The target was the co-chaperonin GroES.

Target sequence: MRLKPLGDRVVVKVIQAEEVTKGGVILPGTAKEKPQQGEVVAVGTGEYIDGKKVELEVKVGDRVIFSKYAGTEVKLDGEEYLLLRESDILAIIE

Starting antibody Fv, numbered sequentially along each chain: VH: EVQLVQSGAEVKKPGESLKISCKGSGYDFTSYWIGWVRQMPGKGLEWMGDIFPGSYTTYYSEKFKVQVTISADKSISTAYLQWSSLKASDTAMYYCARGLTRFRDKLAYWGQGTLVTVSS VL: DIVMTQTPLSLSVTPGQPASISCRSSQSLLFESGNNALHWYLQKPGQSPQLLIYEASNRFEGVPDRFSGSGSGTDFTLKISRVEAEDVGVYYCMQDVQAPPTFGQGTKVEIK

Folding the sequences together gives this model.
Amino acid sequence: MRLKPLGDRVVVKVIQAEEVTKGGVILPGTAKEKPQQGEVVAVGTGEYIDGKKVELEVKVGDRVIFSKYAGTEVKLDGEEYLLLRESDILAIIE
Amino acid sequence: EVQLVQSGAEVKKPGESLKISCKGSGYDFTSYWIGWVRQMPGKGLEWMGDIFPGSYTTYYSEKFKVQVTISADKSISTAYLQWSSLKASDTAMYYCARGLTRFRDKLAYWGQGTLVTVSS
Amino acid sequence: DIVMTQTPLSLSVTPGQPASISCRSSQSLLFESGNNALHWYLQKPGQSPQLLIYEASNRFEGVPDRFSGSGSGTDFTLKISRVEAEDVGVYYCMQDVQAPPTFGQGTKVEIK
């Protein structure tokens, strides 16, 4: 079974992550709070803006940072996912 | 058989540092949030903050953000709560608890508590 | 912060009789999915808190079916259909719809 999000919605799964930032820099332990990370497993169909369909910037396989309390928990076939809007995603880890 | 075992009771003086621990077993330690909850003598429960050991992601209540540090060592399945300078007002019972699900704070499994007494 | 208000703060119950505890939140705890981020805990004397009900109405494993939860949005109720001596303690509601998670002030349940 697969989730197929609609509009600007994105399905993520929680990932195990090293303390590494974009470009290979390790985040210092001095950061008091660290945002939640996940892997994008499905992306929505896009939204219309000014009469044109705009595709989402995130894609399947992206590692993303988001607020813990964003989105809705979804369970499918015993697996736990989080359904977010793209605006809930703070950054893509490249 | 999810278990959270906390370090023993502490008697400290104001100004001393302290690090208490919470060891998880019977589950994948890196896959669930561990939260810390304070209970002052004769009072209710207060959420202090939590950590996701798989990514070391942390969140704090604003009340406690400058008071404590939450950390973990996933190689030994242990979460920590730490003070750099204790105050008498830190006298309380401190619980660690694991979430029911991987994303939220439905605190389902609780440690036995660590009593911290700070007195001059 | 979301304020969680419990009533009553103290309750004396004859064994075998029902008990009801109310929890009211200062903001809606309802997700778009229809789930409520409201959970109930019991702390028995000298023990750690234990989860009773999660997401307003789901009993946690091992919790007797005399415990039930109901409500949605801002008003929630925990019911004990027949209070037993082992149900003595302080009951807390708690929300995790947004940071920080917050608890109600507690309801102490005693046996008459």

Every structure and binding outcome here was predicted by computation, and none was measured.

## Candidate 1

VH F103L + VL E32S was flagged by the prediction as probably looser than the starting design. In CDR-H3, VH F103 had nestled among target V14, E73, E80, Y81 and L82, whereas VL E32 in CDR-L1 had only grazed target R9 and R85. The candidate could not be placed reliably. Losing the aromatic ring seemed the likelier cause, although the changes were not separated.

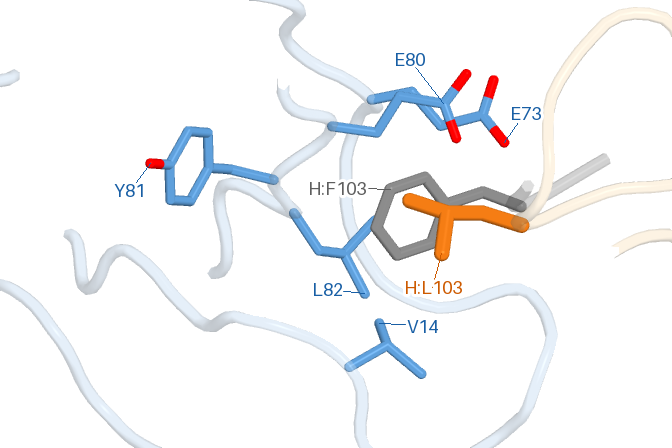
VH F103L, with the old side chain in gray, the new one in orange, and target V14, E73, E80, Y81 and L82 in blue. Dashes in these pictures mark polar contacts in a single prediction; the description keeps to bonds found in a majority of the models.

## Candidate 2

The predicted binding call for VH T57A + T58E was a large gain. In CDR-H2, VH A57 gave up threonine's contacts with target K34 and P35 but still touched Q36. VH E58 kept the backbone pairing with target K34 and traded side-chain hydrogen bonds for a salt bridge to it. VH F52 and S55 newly engaged target Q36, suggesting that the loop had settled more favorably. Both changes were carried forward.

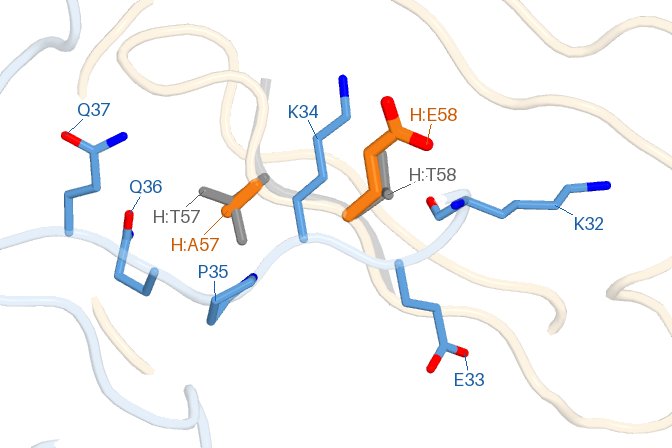
VH T57A + T58E beside the target stretch from K32 to Q37.

## Candidate 3

The binder next received VH W33Y + S55D, and predicted binding declined steeply. VH W33 in CDR-H1 had rested against target Q36 and K68, while VH S55 in CDR-H2 had hydrogen-bonded to target Q36 and touched Q37. No dependable complex emerged to show which change was responsible.

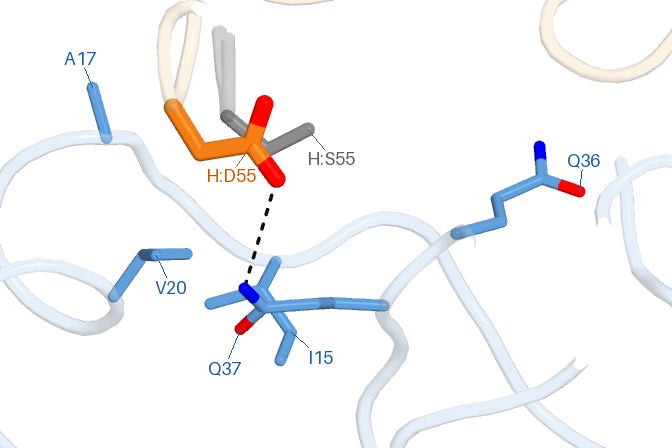
VH S55D near target I15, A17, V20, Q36 and Q37.

## Candidate 4

What VH R104Y + VL A99S did, in essence, was greatly reduce predicted binding. VH R104 in CDR-H3 had hydrogen-bonded to the target backbone at K68, A70 and G71. Tyrosine still reached target A70 and G71, but lost K68 and brought no positive charge alongside E73. In CDR-L3, VL S99 touched target Y69 as alanine had, so suspicion fell mainly on the VH change.

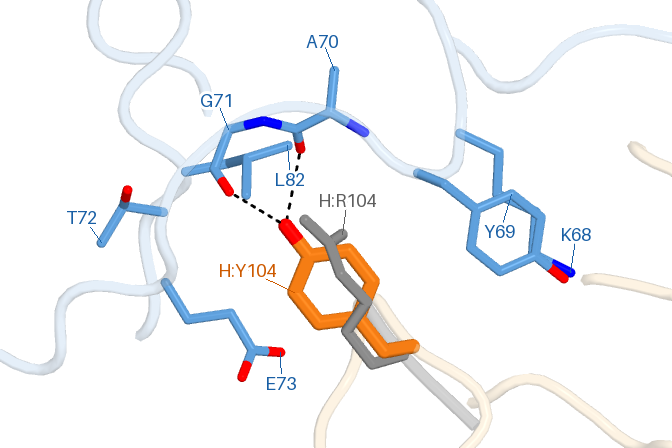
VH R104Y beside the target stretch from K68 to E73.

## Candidate 5

Relative to the best design so far, VH Y59I + VL Q98W weakened the modelled association. VH Y59 in CDR-H2 had lain against target K68 and hydrogen-bonded to its backbone. Isoleucine, shorter and lacking a hydroxyl, only skimmed that region, a plausible source of the loss. In CDR-L3, VL Q98 had brushed target Y69, and tryptophan found no consistent partner.

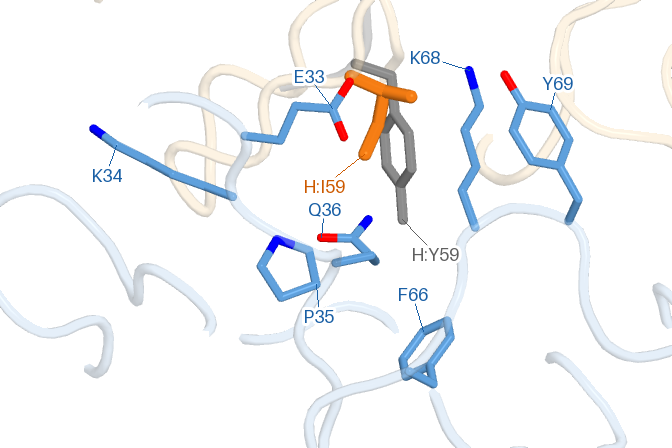
VH Y59I near target E33, K34, P35, K68 and Y69.

## Candidate 6

Engineered into the best design so far, VH W33Y roughly preserved predicted binding. Tyrosine stayed against target K68 and replaced packing on Q36 with a hydrogen bond. Elsewhere, new packing came at the expense of hydrogen bonds to target Q16 and A17. The change was not kept, but it implied that candidate 3 had suffered from VH S55D or from the combination.

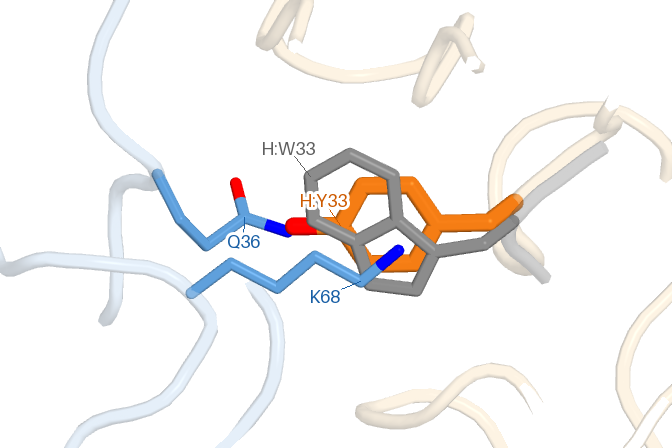
VH W33Y with target Q36 and K68.

## Candidate 7

The prediction flagged VH R104G + VL S33N as probably far looser than the best design so far. Glycine removed the side chain that had bonded to the target's K68 to G71 loop, and may also have made CDR-H3 more flexible. VL S33 in CDR-L1 had scarcely reached target T72. The candidate's placement was too uncertain to reveal new contacts.

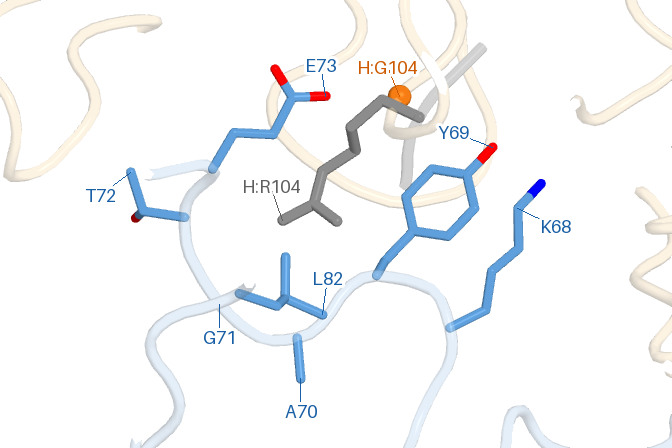
VH R104G with target K68, Y69, A70, G71 and E73.

## Candidate 8

For VH S55W + VL P101I, the computed call was a large loss of binding. VH W55 spread over target I15, V20, Q36 and Q37, but serine's hydrogen bond to Q36 disappeared, as did packing there by VH F52 and A57. In CDR-L3, VL I101 hardly met target Y69, against which proline had sat. Either disturbance could have outweighed the added surface.

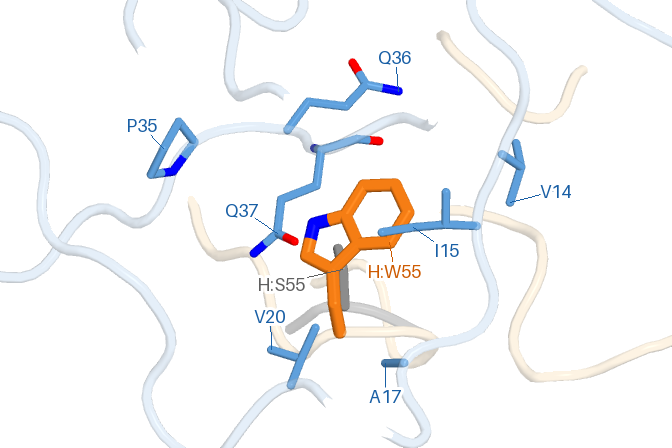
VH S55W among target I15, V20, Q36 and Q37.

## Candidate 9

The changes VH R104Y + VL P101A were made, and the expected outcome for binding was a sharp decline. Both original residues had leaned on target Y69, so the pair may have undermined the hold on that loop from both chains. No trustworthy arrangement of the complex was obtained to check this.

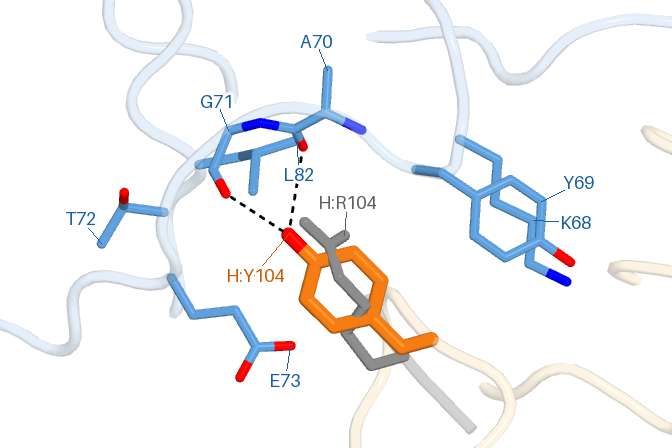
VH R104Y near target K68, Y69, A70, G71 and E73.

## Candidate 10

What VH R104H did, on its own, was cut predicted binding severely. Histidine touched and hydrogen-bonded to target E73, but lost arginine's packing on Y69 and its bonds to the backbone of K68, A70 and G71. This isolated change suggested that the target loop needed arginine's long reach and spread of hydrogen-bond donors, which tyrosine had only partly imitated.

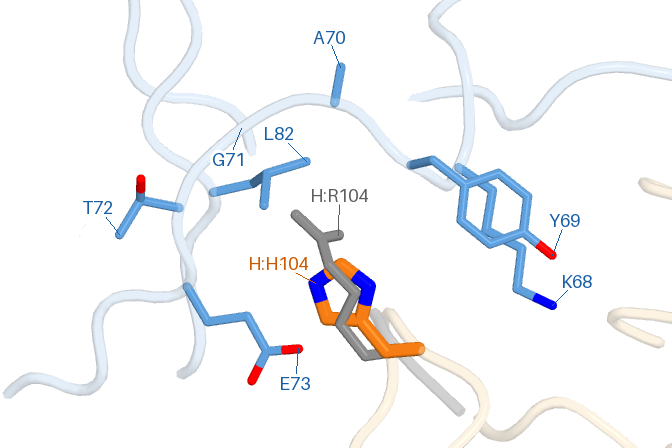
VH R104H alongside target K68, Y69, A70, G71 and E73.

## Candidate 11

Compared with the best design so far, VL A99F did not appreciably alter the predicted association. The larger CDR-L3 side chain added target K68 to the existing contact with Y69. However, VH F52, S55 and A57 lost contacts with target Q36, perhaps cancelling the gains here and elsewhere. Alanine was retained.

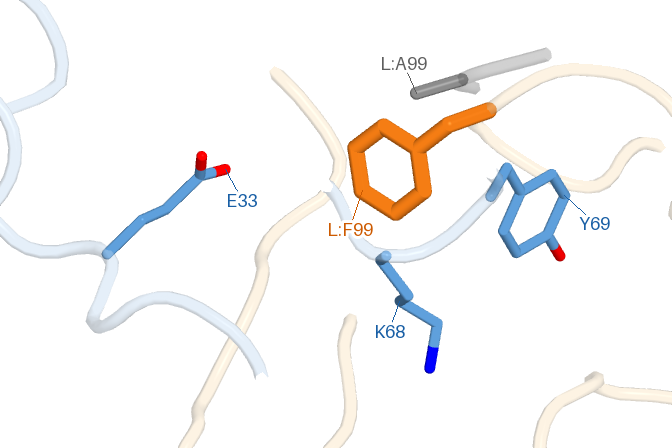
VL A99F near target E33, K68 and Y69.

## Candidate 12

Introduced into the best design so far, VL P101E tightened predicted binding. Proline had simply rested on target Y69. Glutamate kept that packing, hydrogen-bonded to the same tyrosine and formed a salt bridge with target K68. An acid evidently suited this lysine and tyrosine pair, even though VH hydrogen bonds to target Q16 and A17 were lost. The change was carried forward.

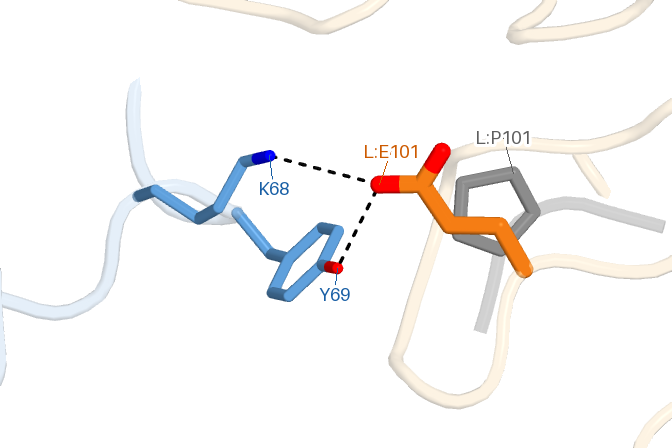
VL P101E with target K68 and Y69.

## Candidate 13

VH F103N + VL E101R was flagged as probably much looser in predicted binding than the best design so far. Asparagine put a small polar group where the VH ring had met target V14 and L82, while arginine reversed the VL charge that had paired with target K68. Both were plausible liabilities, and no reliable binding geometry was found.

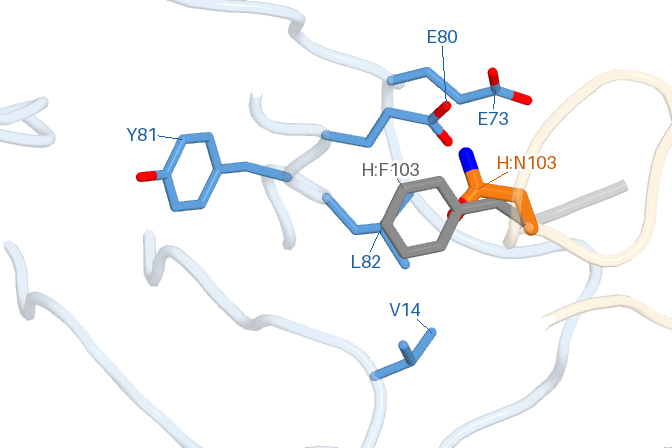
VH F103N, laid onto the earlier design's pose, with target V14, E73, E80, Y81 and L82.

## Candidate 14

The modelled binding call for VH F103T + K106E was a heavy loss. Within CDR-H3, threonine offered much less surface to the patch around target V14 and L82, and glutamate replaced a lysine that had formed a salt bridge with target E73. Poorer packing and charge repulsion were reasonable inferences, but the complex was too uncertain to confirm either.

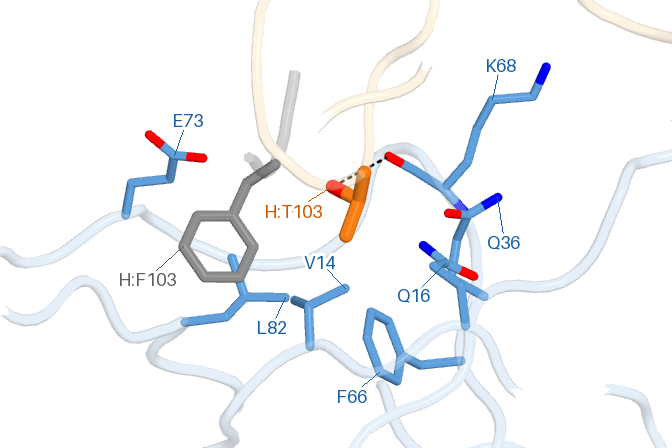
VH F103T with target V14, Q36, F66, K68, E73 and L82.

## Candidate 15

The binder was given VH E58T + R102K, and the predicted outcome for binding was an improvement. Restoring VH T58 exchanged the salt bridge to target K34 for hydrogen bonds to the backbone of K32 and K34. In CDR-H3, VH K102 kept arginine's contacts with target V14 and E80. Hydrogen bonds also formed from VH T30 to target Q16 and from VH Y59 to the backbone of target Q36. Neither change could be credited alone, but the salt bridge appeared dispensable. Both were carried forward.

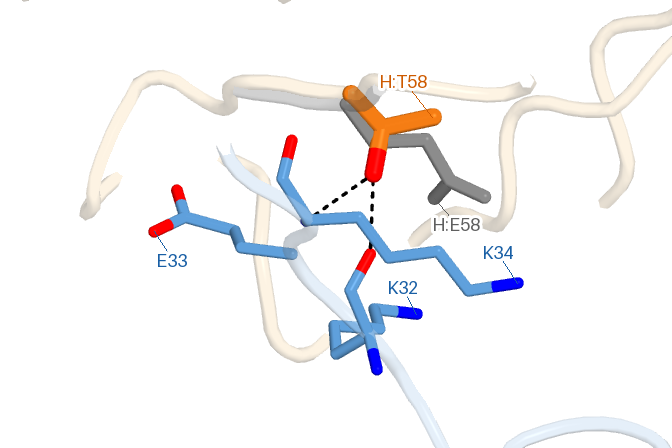
VH E58T beside target K32, E33 and K34.

## Candidate 16

The net effect of VH S55D + R104G was to reduce predicted binding. VH D55 touched target Q36 and Q37, hydrogen-bonding to the Q37 backbone where serine had bonded to Q36. VH G104 lost arginine's bonds to the backbone of target K68 and Y69. The contacts did not explain why this decline was milder than those of candidates 3 and 7, each of which shared one of these changes.

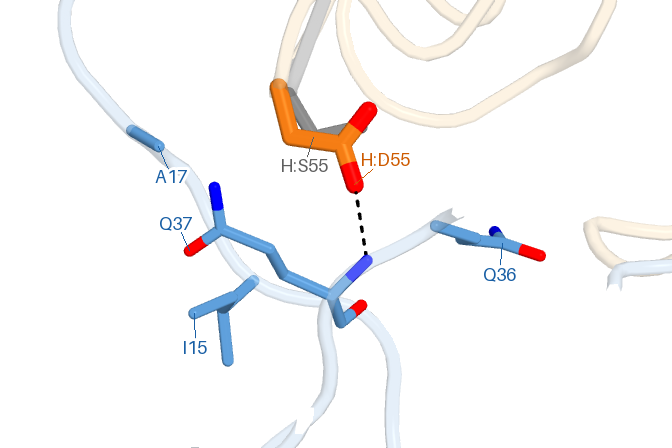
VH S55D beside target I15, A17, Q36 and Q37.

## Candidate 17

Relative to the best design so far, VH F103S + R104Y greatly weakened the computed association. These CDR-H3 neighbors had covered the patch around target L82 and held the backbone of target K68 and Y69, respectively. Their replacements gave no credible docked structure, consistent with the removal of adjacent anchors.

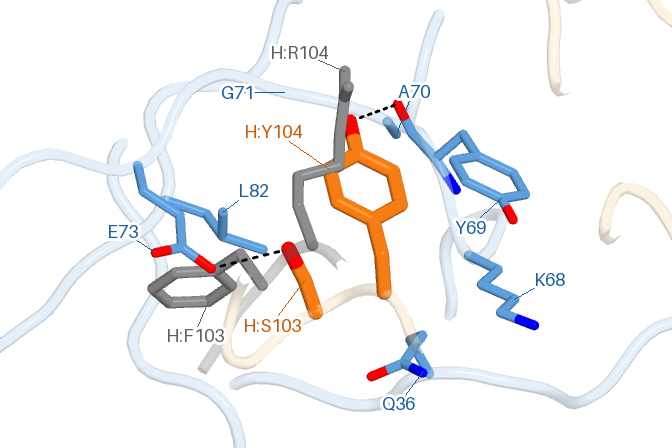
VH F103S + R104Y with target Q36, K68, Y69, E73 and L82.

## Candidate 18

Built into the best design so far, VH F52H + VL E32W loosened predicted binding. VH F52 in CDR-H2 had pressed against target V14 and Q36, which the smaller, more polar histidine only grazed. VL W32 lay against target R9, T72 and L83 but forfeited glutamate's salt bridge to target R85. The new packing apparently did not repay the losses.

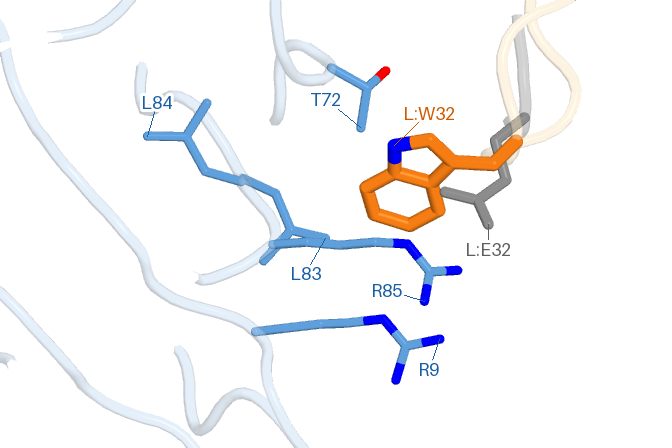
VL E32W among target R9, T72, L83 and R85.

## The resulting design

Candidate 15 was the best overall, and was predicted to bind far better than the starting design. It differed from the start by VH T57A + VH R102K + VL P101E.

Final sequence: VH: EVQLVQSGAEVKKPGESLKISCKGSGYDFTSYWIGWVRQMPGKGLEWMGDIFPGSYATYYSEKFKVQVTISADKSISTAYLQWSSLKASDTAMYYCARGLTKFRDKLAYWGQGTLVTVSS VL: DIVMTQTPLSLSVTPGQPASISCRSSQSLLFESGNNALHWYLQKPGQSPQLLIYEASNRFEGVPDRFSGSGSGTDFTLKISRVEAEDVGVYYCMQDVQAPETFGQGTKVEIK

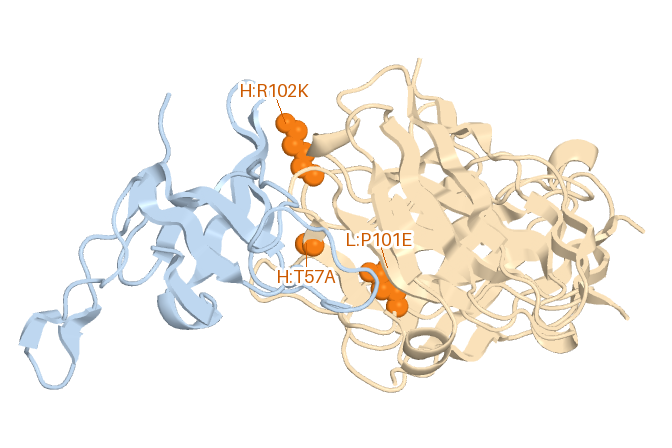
The whole final complex, with the target in pale blue, the binder in pale orange, and VH A57, VH K102 and VL E101 as orange spheres.

## What the target wanted

The predictions favored a binder that surrounded target K68 and Y69 with complementary groups: acids at VH D50, VH D105 and VL E101, aromatic rings at VH W33 and Y59, and arginine at VH 104 to reach the backbone. Single changes gave the clearest support to VH R104 and VL E101, and showed that tyrosine at VH 33 and phenylalanine at VL 99 were tolerated.

Paired changes pointed, less firmly, to phenylalanines at VH 52 and 103 against target V14 and its surroundings, and to a positive charge at VH 106 opposite target E73. Small residues at VH 55 and 57 suited the approach to target Q36, while VH 58 paired with the backbone of target K34 as either threonine or glutamate.

The predictions argued against replacing VH R104, shrinking VH F103 or Y59, putting bulk or an acid at VH 55, and setting like charges opposite target K68 or E73. Candidates that gained packing with a larger ring while surrendering existing hydrogen bonds or salt bridges were not predicted to bind better.